# Substitutions in a nanobody against a Calx-beta domain-containing protein

Target, a Calx-beta domain-containing protein from an unclassified Microcoleus: MAFILSSKEFWVAEGGKVRGAVLRKGDTSLREVVMLSTSARSAKPGVDYQHIEKEIEFLPGERQLDFDIQIYRDNQPEFQEEFAIQLLRVPQTHFGYAGQLEEPNIAIVKILDMDT

Starting nanobody: DVQLVESGGGSVQAGGSLRLSCAASGKTLSNNAVGWFRQAPGKEREGVAAGIRGYGGTYYADSVKGRFTVSLDNAENTVYLQMNSLKPEDTALYYCAAAEGDWFSLDDPDLFAYWGQGTQVTVSS

Predicted starting complex, target first:
């Protein structure tokens, strides 16, 4: 009866696409909702990576929902940049219950530059 | 399909060194994630080190940082793991692994589609 991210750290090539998952642990009989959001660190949303901010609805019986984040290619040779992916609790909705969170509920995504 | 063959395992005294090699053959992958995992008897497989071909930066598990180094030889299509200052706790079956994608996480071995048979490393006191 708790939600976690599939990993606490991701490494992805510039221009690549990271795939993660939100996992539901324990009882799956309820309709539950969690918020999935990206947050800036050294990487800039919309410029270096696809910004995500959305509610994820788990229907009864669902244990895993996947998500993708597109990483954009830029022309600047920079050292490794990063951003975070967070699970957040939402107020109870008229469709179901707000999901509880456990760790990992935050993950760091590290963007790797080419070896040129 | 990609085939991975590890070599270089063996027995060594604590404080010693070994160098593992992983030769890849078959289908050519570019800009893919490659890495090393290990599994001791009775334990879960754990990530040791990984990187993405053609991109800078390699990641190491905290337990091996400063002692292990990954290197890539693109001309030989080979991944190396240099293991220094070996401890009995490093005793395990070591696997080379590759993913088709341009991302990885060491927390989830299921992301890696291709695996070698493994090479045994035994470190005695």
């Amino acid at each position: 009866m708790a939600f976690i991210l599939s990993s606490k750290e991701f490494w992805v090539a510039e221009g690549g696409k990271v795939r993660g998952a939100v996992l539901r642990k324990g009882d799956t009989s309820l309709r539950e909702v969690v918020m999935l959001s990206t947050s800036a660190r050294s990487a800039k949303p919309g410029v270096d990576y696809q910004h995500i901010e959305k509610e994820i609805e788990f229907l009864p019986g669902e244990r895993q929902l996947d998500f993708d984040i597109q990483i954009y290619r830029d022309n600047q040779p920079e050292f490794q940049e990063e951003f975070a992916i967070q699970l957040l609790r939402v107020p109870q909705t008229h469709f179901g219950y707000a999901g509880q969170l456990e760790e990992p509920n935050i993950a760091i995504v590290k963007i790797l530059d080419m070896d040129t | 399909d990609v085939q991975l063959v590890e070599s270089g395992g063996g027995s060594v005294q604590a404080g010693g060194s070994l160098r593992l090699s992983c030769a890849a053959s078959g289908k050519t992958l570019s800009n893919n994630a490659v890495g090393w995992f290990r599994q001791a008897p009775g334990k879960e497989r754990e990530g040791v080190a990984a990187g993405i071909r053609g991109y800078g930066g390699t990641y190491y598990a905290d337990s091996v940082k400063g002692r292990f180094t990954v290197s890539l030889d693109n001309a030989e299509n080979t991944v190396y793991l240099q293991m220094n200052s070996l401890k009995p706790e490093d005793t395990a079956l070591y696997y080379c692994a590759a993913a088709e994608g341009d991302w990885f996480s060491l927390d989830d071995p299921d992301l890696f589609a291709y695996w070698g048979q493994g090479t045994q490393v035994t470190v005695s006191s």

The site comprises target residues Ser6 to Arg19 and Leu112 to Asp115, a mixture of strands and loops. The binder's CDR3 loop lies along the first stretch, while CDR2 bridges both. Numbering is sequential along each chain and follows no antibody scheme. All structures and binding outcomes are computed, and none is measured. Each variant is built on and compared with the baseline, the best design so far.

## D102L

D102L renders the binder much stickier toward the target in the prediction. Binder Asp102 lies against target Gly16 and hydrogen-bonds to the backbone of Lys17. Leucine gives up both contacts, keeps the backbone hydrogen bond with target Ala13 and adds packing against that residue. A nonpolar side chain plausibly suits alanine's methyl group and avoids the cost of stripping water from a carboxylate. D102L enters the baseline.

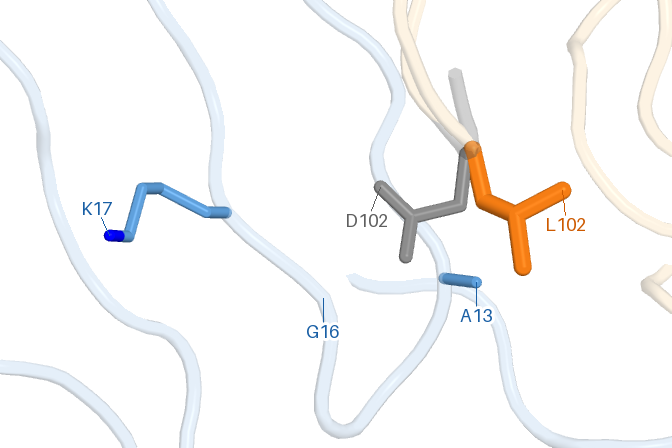
D102L, with the old side chain gray, the new one orange, and target Ala13, Gly16 and Lys17 blue. Throughout, dashed lines are the polar contacts of just the one model drawn; only those that persist from model to model count as bonds in the text.

## G54A+L102I+L106T

For this variant, we expect much weaker binding than the baseline's. Binder Ile102 retains the contacts with target Ala13, and Thr106 gains hydrogen bonds to target Glu9. However, binder Ala54 and Gly56 both lose their backbone hydrogen bonds to target Asp115. The added methyl group at position 54 may disturb CDR2, although no substitution is isolated. None is kept.

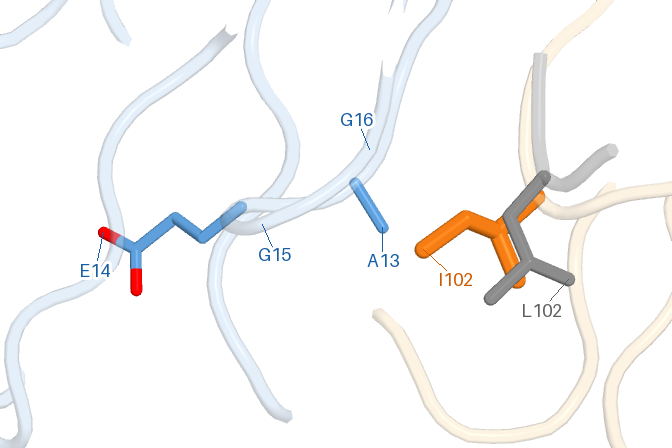
L102I beside target Ala13, Glu14, Gly15 and Gly16.

## I52R+G54R+F104W

Predicted binding drops sharply with I52R+G54R+F104W. In the baseline, binder Ile52 rests against target Val12 and Ala13, Gly54 pairs with the backbone of target Asp115, and Phe104 lies against target Trp11. The variant cannot be placed reliably, so its contacts are unknown. Added bulk and charge may crowd the interface. The baseline stands.

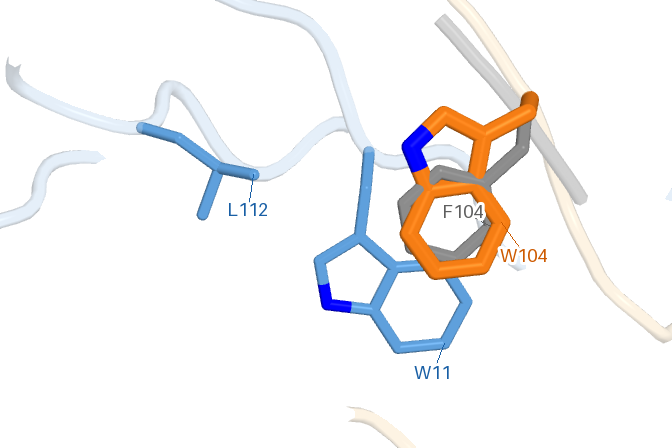
F104W laid onto the baseline's pose, beside target Trp11 and Leu112.

## Y59T+L102S+L111V

This combination greatly weakens the modelled interaction. Each substitution shrinks a contacting binder side chain: Tyr59 meets target Trp11 and Leu112, Leu102 meets target Ala13, and Leu111 meets target Phe10. No dependable bound arrangement emerges, and lost nonpolar surface is one possible cause. The variant is dropped.

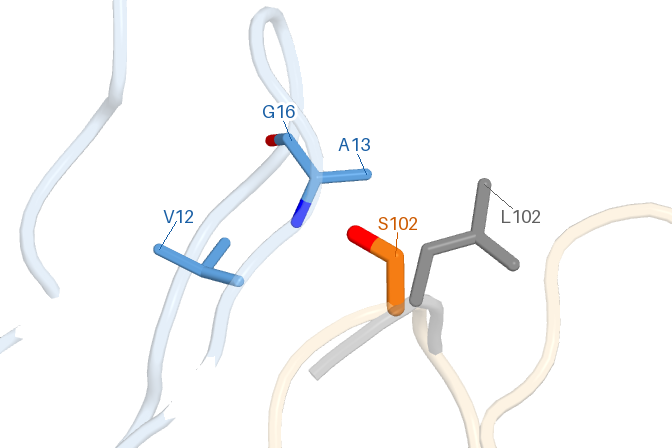
L102S laid onto the baseline's pose, beside target Val12, Ala13 and Gly16.

## L29I+G56R+W103T

Relative to the baseline, this variant is predicted to bind worse. Binder Arg56 pairs with the backbone of target Asp113. Binder Thr103 gains a hydrogen bond to the backbone of target Trp11 but lacks tryptophan's packing against Val18 and Arg19. Binder Ile52 also shifts from target Val12 and Ala13 to Leu112, while position 29 makes no persistent contact before or after. The lost packing may outweigh the new bonds. The baseline is unchanged.

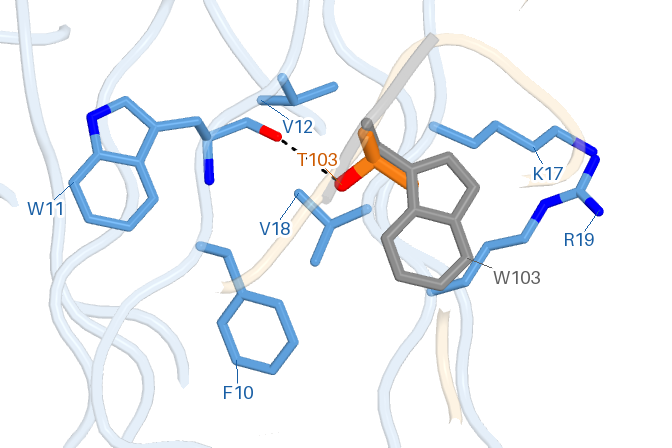
W103T among target Phe10 to Val12 and Lys17 to Arg19.

## Y55R+Y59F+D108K

These substitutions render the modelled binder far less sticky. Binder Tyr55 originally lies across target Ala13, Leu112, Asp113 and Met114, Tyr59 touches target Trp11 and Leu112, and Asp108 touches target Ser6. The variant's placement is uncertain, which hides the cause, but acidic residues at the site apparently do not guarantee a benefit from positive charge. Nothing carries forward.

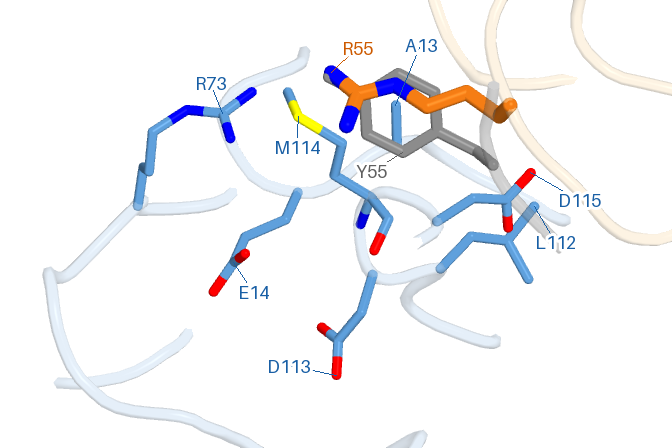
Y55R laid onto the baseline's pose, near target Ala13, Arg73 and Leu112 to Asp115.

## T58S

For T58S, we expect weaker binding than the baseline's. Neither side chain contacts the target consistently, so the effect is probably indirect. Binder Ile52 again leaves target Val12 and Ala13 for Leu112, and binder Asp108 loses target Ser6. Other contacts form, including a backbone bond between binder Gly56 and target Asp113, so the explanation is incomplete. The baseline keeps Thr58.

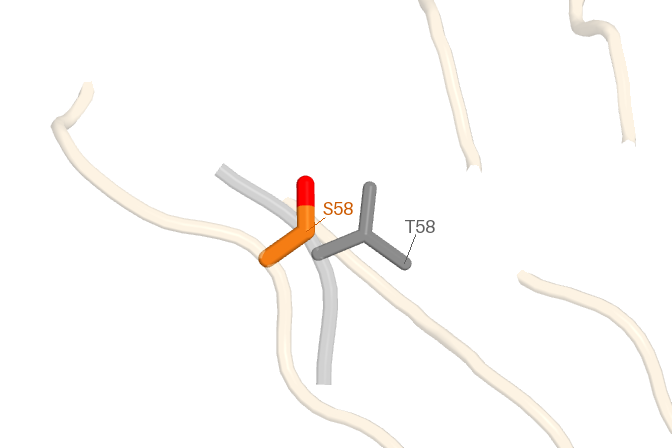
T58S, with no target residue close enough to be drawn.

## Y55F+Y59S+S105T

Predicted binding stays about level with Y55F+Y59S+S105T. Binder Phe55 covers the same target residues as tyrosine, suggesting that the ring matters more than the hydroxyl. Binder Ser59 loses target Leu112 but hydrogen-bonds to Trp11, and binder Thr105 preserves the hydrogen bonds to target Ser7 and the Glu9 backbone. With no clear gain, the baseline stands.

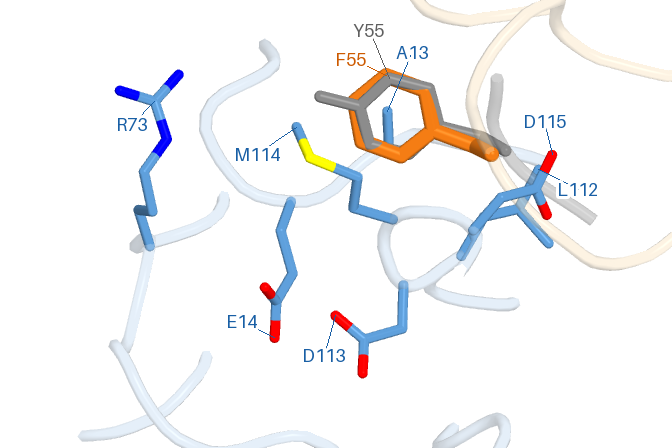
Y55F near target Ala13, Arg73 and Leu112 to Asp115.

## G54R

G54R alone severely weakens the computed interaction. Binder Gly54 forms a backbone hydrogen bond with target Asp115, whereas the arginine variant has no reliable bound position. Glycine needs little room and adopts backbone angles that other residues disfavor. Either property could explain this result and contribute to the earlier losses involving Ala54 and Arg54. Gly54 stays.

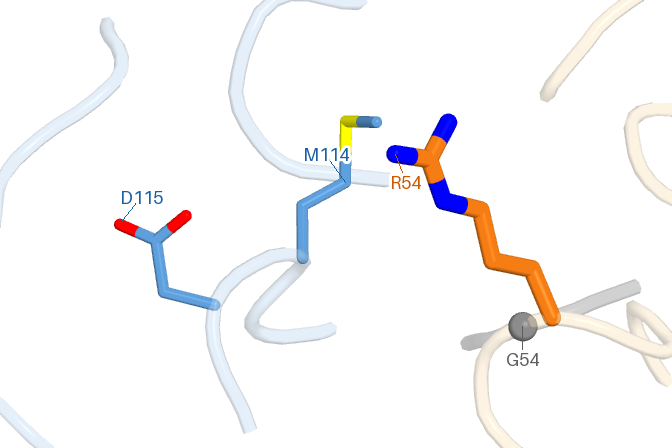
G54R beside target Met114 and Asp115.

## Y55G+Y59S+L102G

Relative to the baseline, this variant is predicted to bind far worse. It removes the binder's Tyr55 ring and Leu102 side chain, both of which touch target Ala13, and yields no trustworthy complex. Because Y59S is tolerated in another combination, the glycines are the likelier cause, through lost packing or looser loops. The variant is discarded.

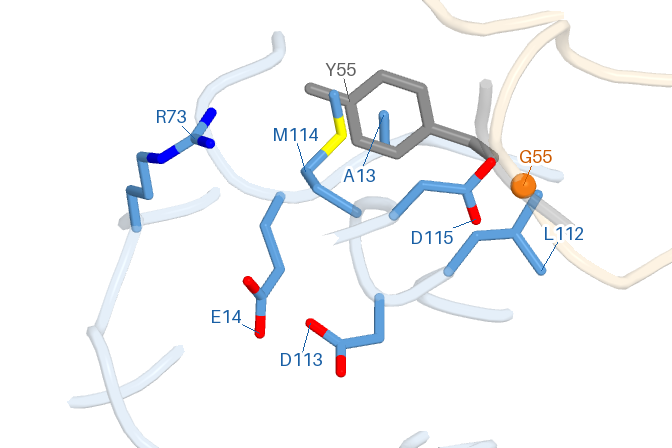
Y55G near target Ala13, Arg73 and Leu112 to Asp115.

## W103T

On its own, W103T renders the binder stickier in the prediction. Binder Thr103 maintains tryptophan's packing against target Val12, Lys17, Val18 and Arg19 and adds a hydrogen bond to the Trp11 backbone. Binder Glu100 also gains contacts with target Arg19. Threonine appears to suit these strands, offering a hydroxyl for the backbone and a methyl group for packing. The loss with L29I+G56R+W103T therefore seems to arise from the accompanying substitutions or their combination. W103T joins D102L in the baseline.

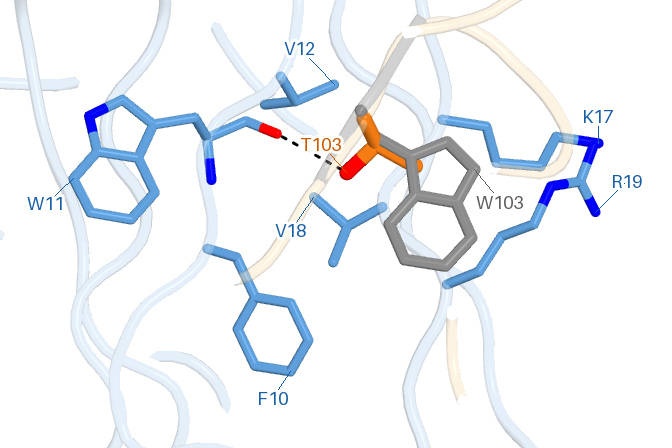
W103T among target Phe10 to Val12 and Lys17 to Arg19.

## G56D+S105N+L111F

For this variant, we expect binding far weaker than the baseline's. Binder Asp56 pairs with the backbone of target Asp113 but brings its negative charge close to Asp115. Binder Asn105 adds contact with target Ser7. Binder residue 111 moves from target Phe10 to Arg19, which loses its packing with binder Glu100. Charge repulsion is a plausible contributor, though it is not tested separately. None of the three is kept.

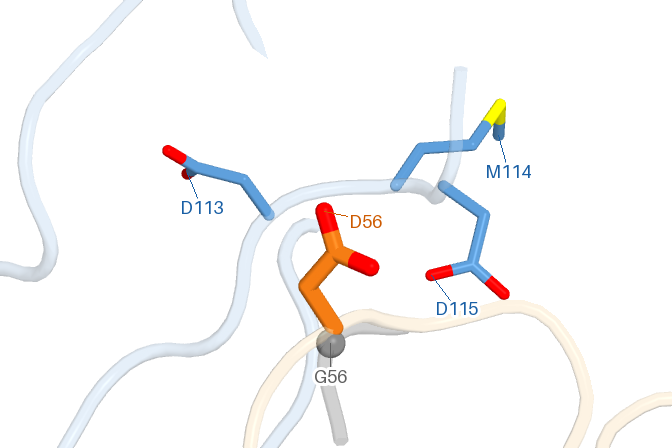
G56D beside target Asp113, Met114 and Asp115.

## G56R+T58S+L106P

Predicted binding rises with G56R+T58S+L106P. Binder Arg56 trades glycine's hydrogen bond to target Asp115 for bonds to the backbones of Asp113 and Met114, and lies against Asp115, whose charge it complements. Binder Pro106 settles against target Glu9 and Trp11, where leucine only grazes Trp11. Binder Ser58 makes marginal contact with the same tryptophan.

Since T58S alone is unfavorable in an earlier baseline, Arg56 and Pro106 are the likelier contributors, but their effects cannot be separated. All three substitutions enter the baseline.

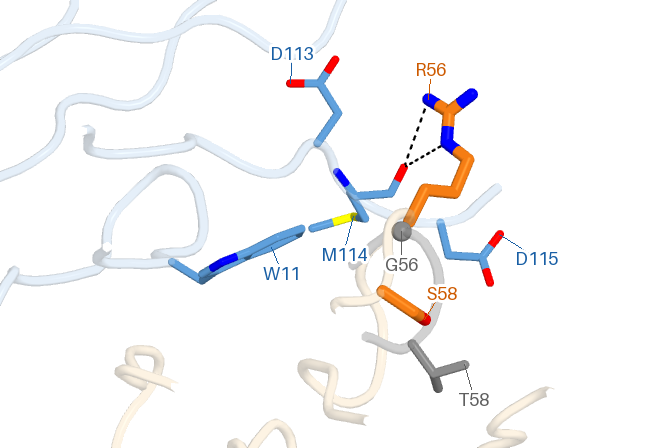
G56R+T58S with target Trp11, Asp113, Met114 and Asp115.

## Y55N

Y55N weakens the modelled interaction. Binder Asn55 loses target Ala13 and only brushes Leu112, Asp113 and Met114. The hydrogen bond from binder Arg56 to target Met114 also disappears. A short polar side chain apparently cannot cover the surface that tyrosine or phenylalanine spans. Tyr55 stays.

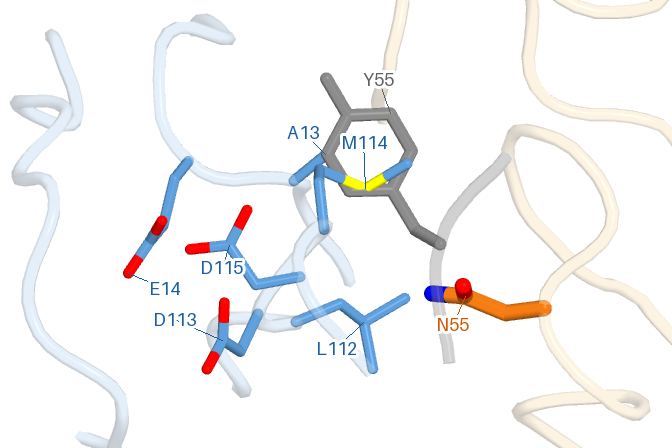
Y55N near target Ala13, Glu14 and Leu112 to Asp115.

## S58A+T103Y+P106N

Relative to the baseline, this variant is expected to bind worse. Binder Tyr103 contacts target Val12, Val18 and Arg19 but lacks threonine's hydrogen bond to the Trp11 backbone. Binder Asn106 gives up proline's packing and scarcely reaches target Glu9, while position 58 remains peripheral. The losses at either 103 or 106 could account for the decline. The variant is not retained.

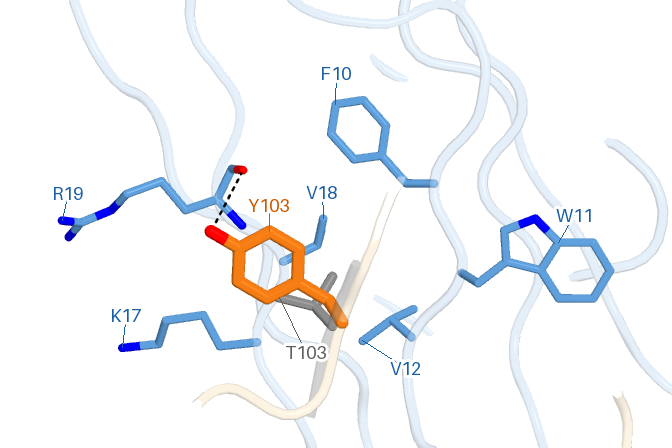
T103Y among target Phe10 to Val12 and Lys17 to Arg19.

## Final design

The best design is G56R+T58S+D102L+W103T+L106P. It is predicted to bind far better than the starting nanobody, and its interface is modelled with confidence.

Final sequence: DVQLVESGGGSVQAGGSLRLSCAASGKTLSNNAVGWFRQAPGKEREGVAAGIRGYRGSYYADSVKGRFTVSLDNAENTVYLQMNSLKPEDTALYYCAAAEGLTFSPDDPDLFAYWGQGTQVTVSS

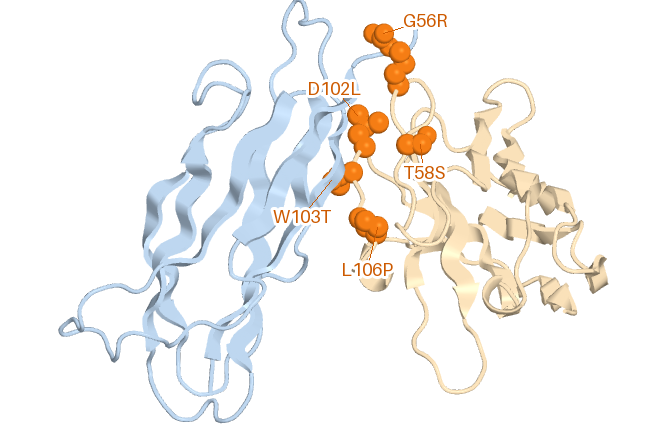
The final complex, with the target pale blue, the binder pale orange and the side chains that differ from the start as orange spheres.

## What the target wants from a binder

The predictions favor backbone hydrogen bonds supported by close side-chain packing. In CDR3, they favor leucine at 102 against target Ala13, and a small hydroxyl-bearing threonine at 103 that reaches the backbone of target Trp11. Binder Phe104, Pro106 and Tyr59 gather around that tryptophan, while polar Ser105 and Asp107 hydrogen-bond to target Ser7 through Glu9.

In CDR2, they favor glycine at 54 beside target Asp115 and an aromatic ring at 55 over target Ala13 and Leu112 to Met114, with nonpolar binder Ile52 alongside. Arginine at 56 complements the target's acidic end, although it is favored only in combination with Ser58 and Pro106.

The predictions argue against a side chain at binder position 54, loss of the ring at 55, negative charge at 56 or 102, very small residues at 102 and bulky aromatics at 103. Evidence is firmest for G54R, Y55N, D102L and W103T, which are tested singly. Preferences drawn from combined substitutions remain tentative.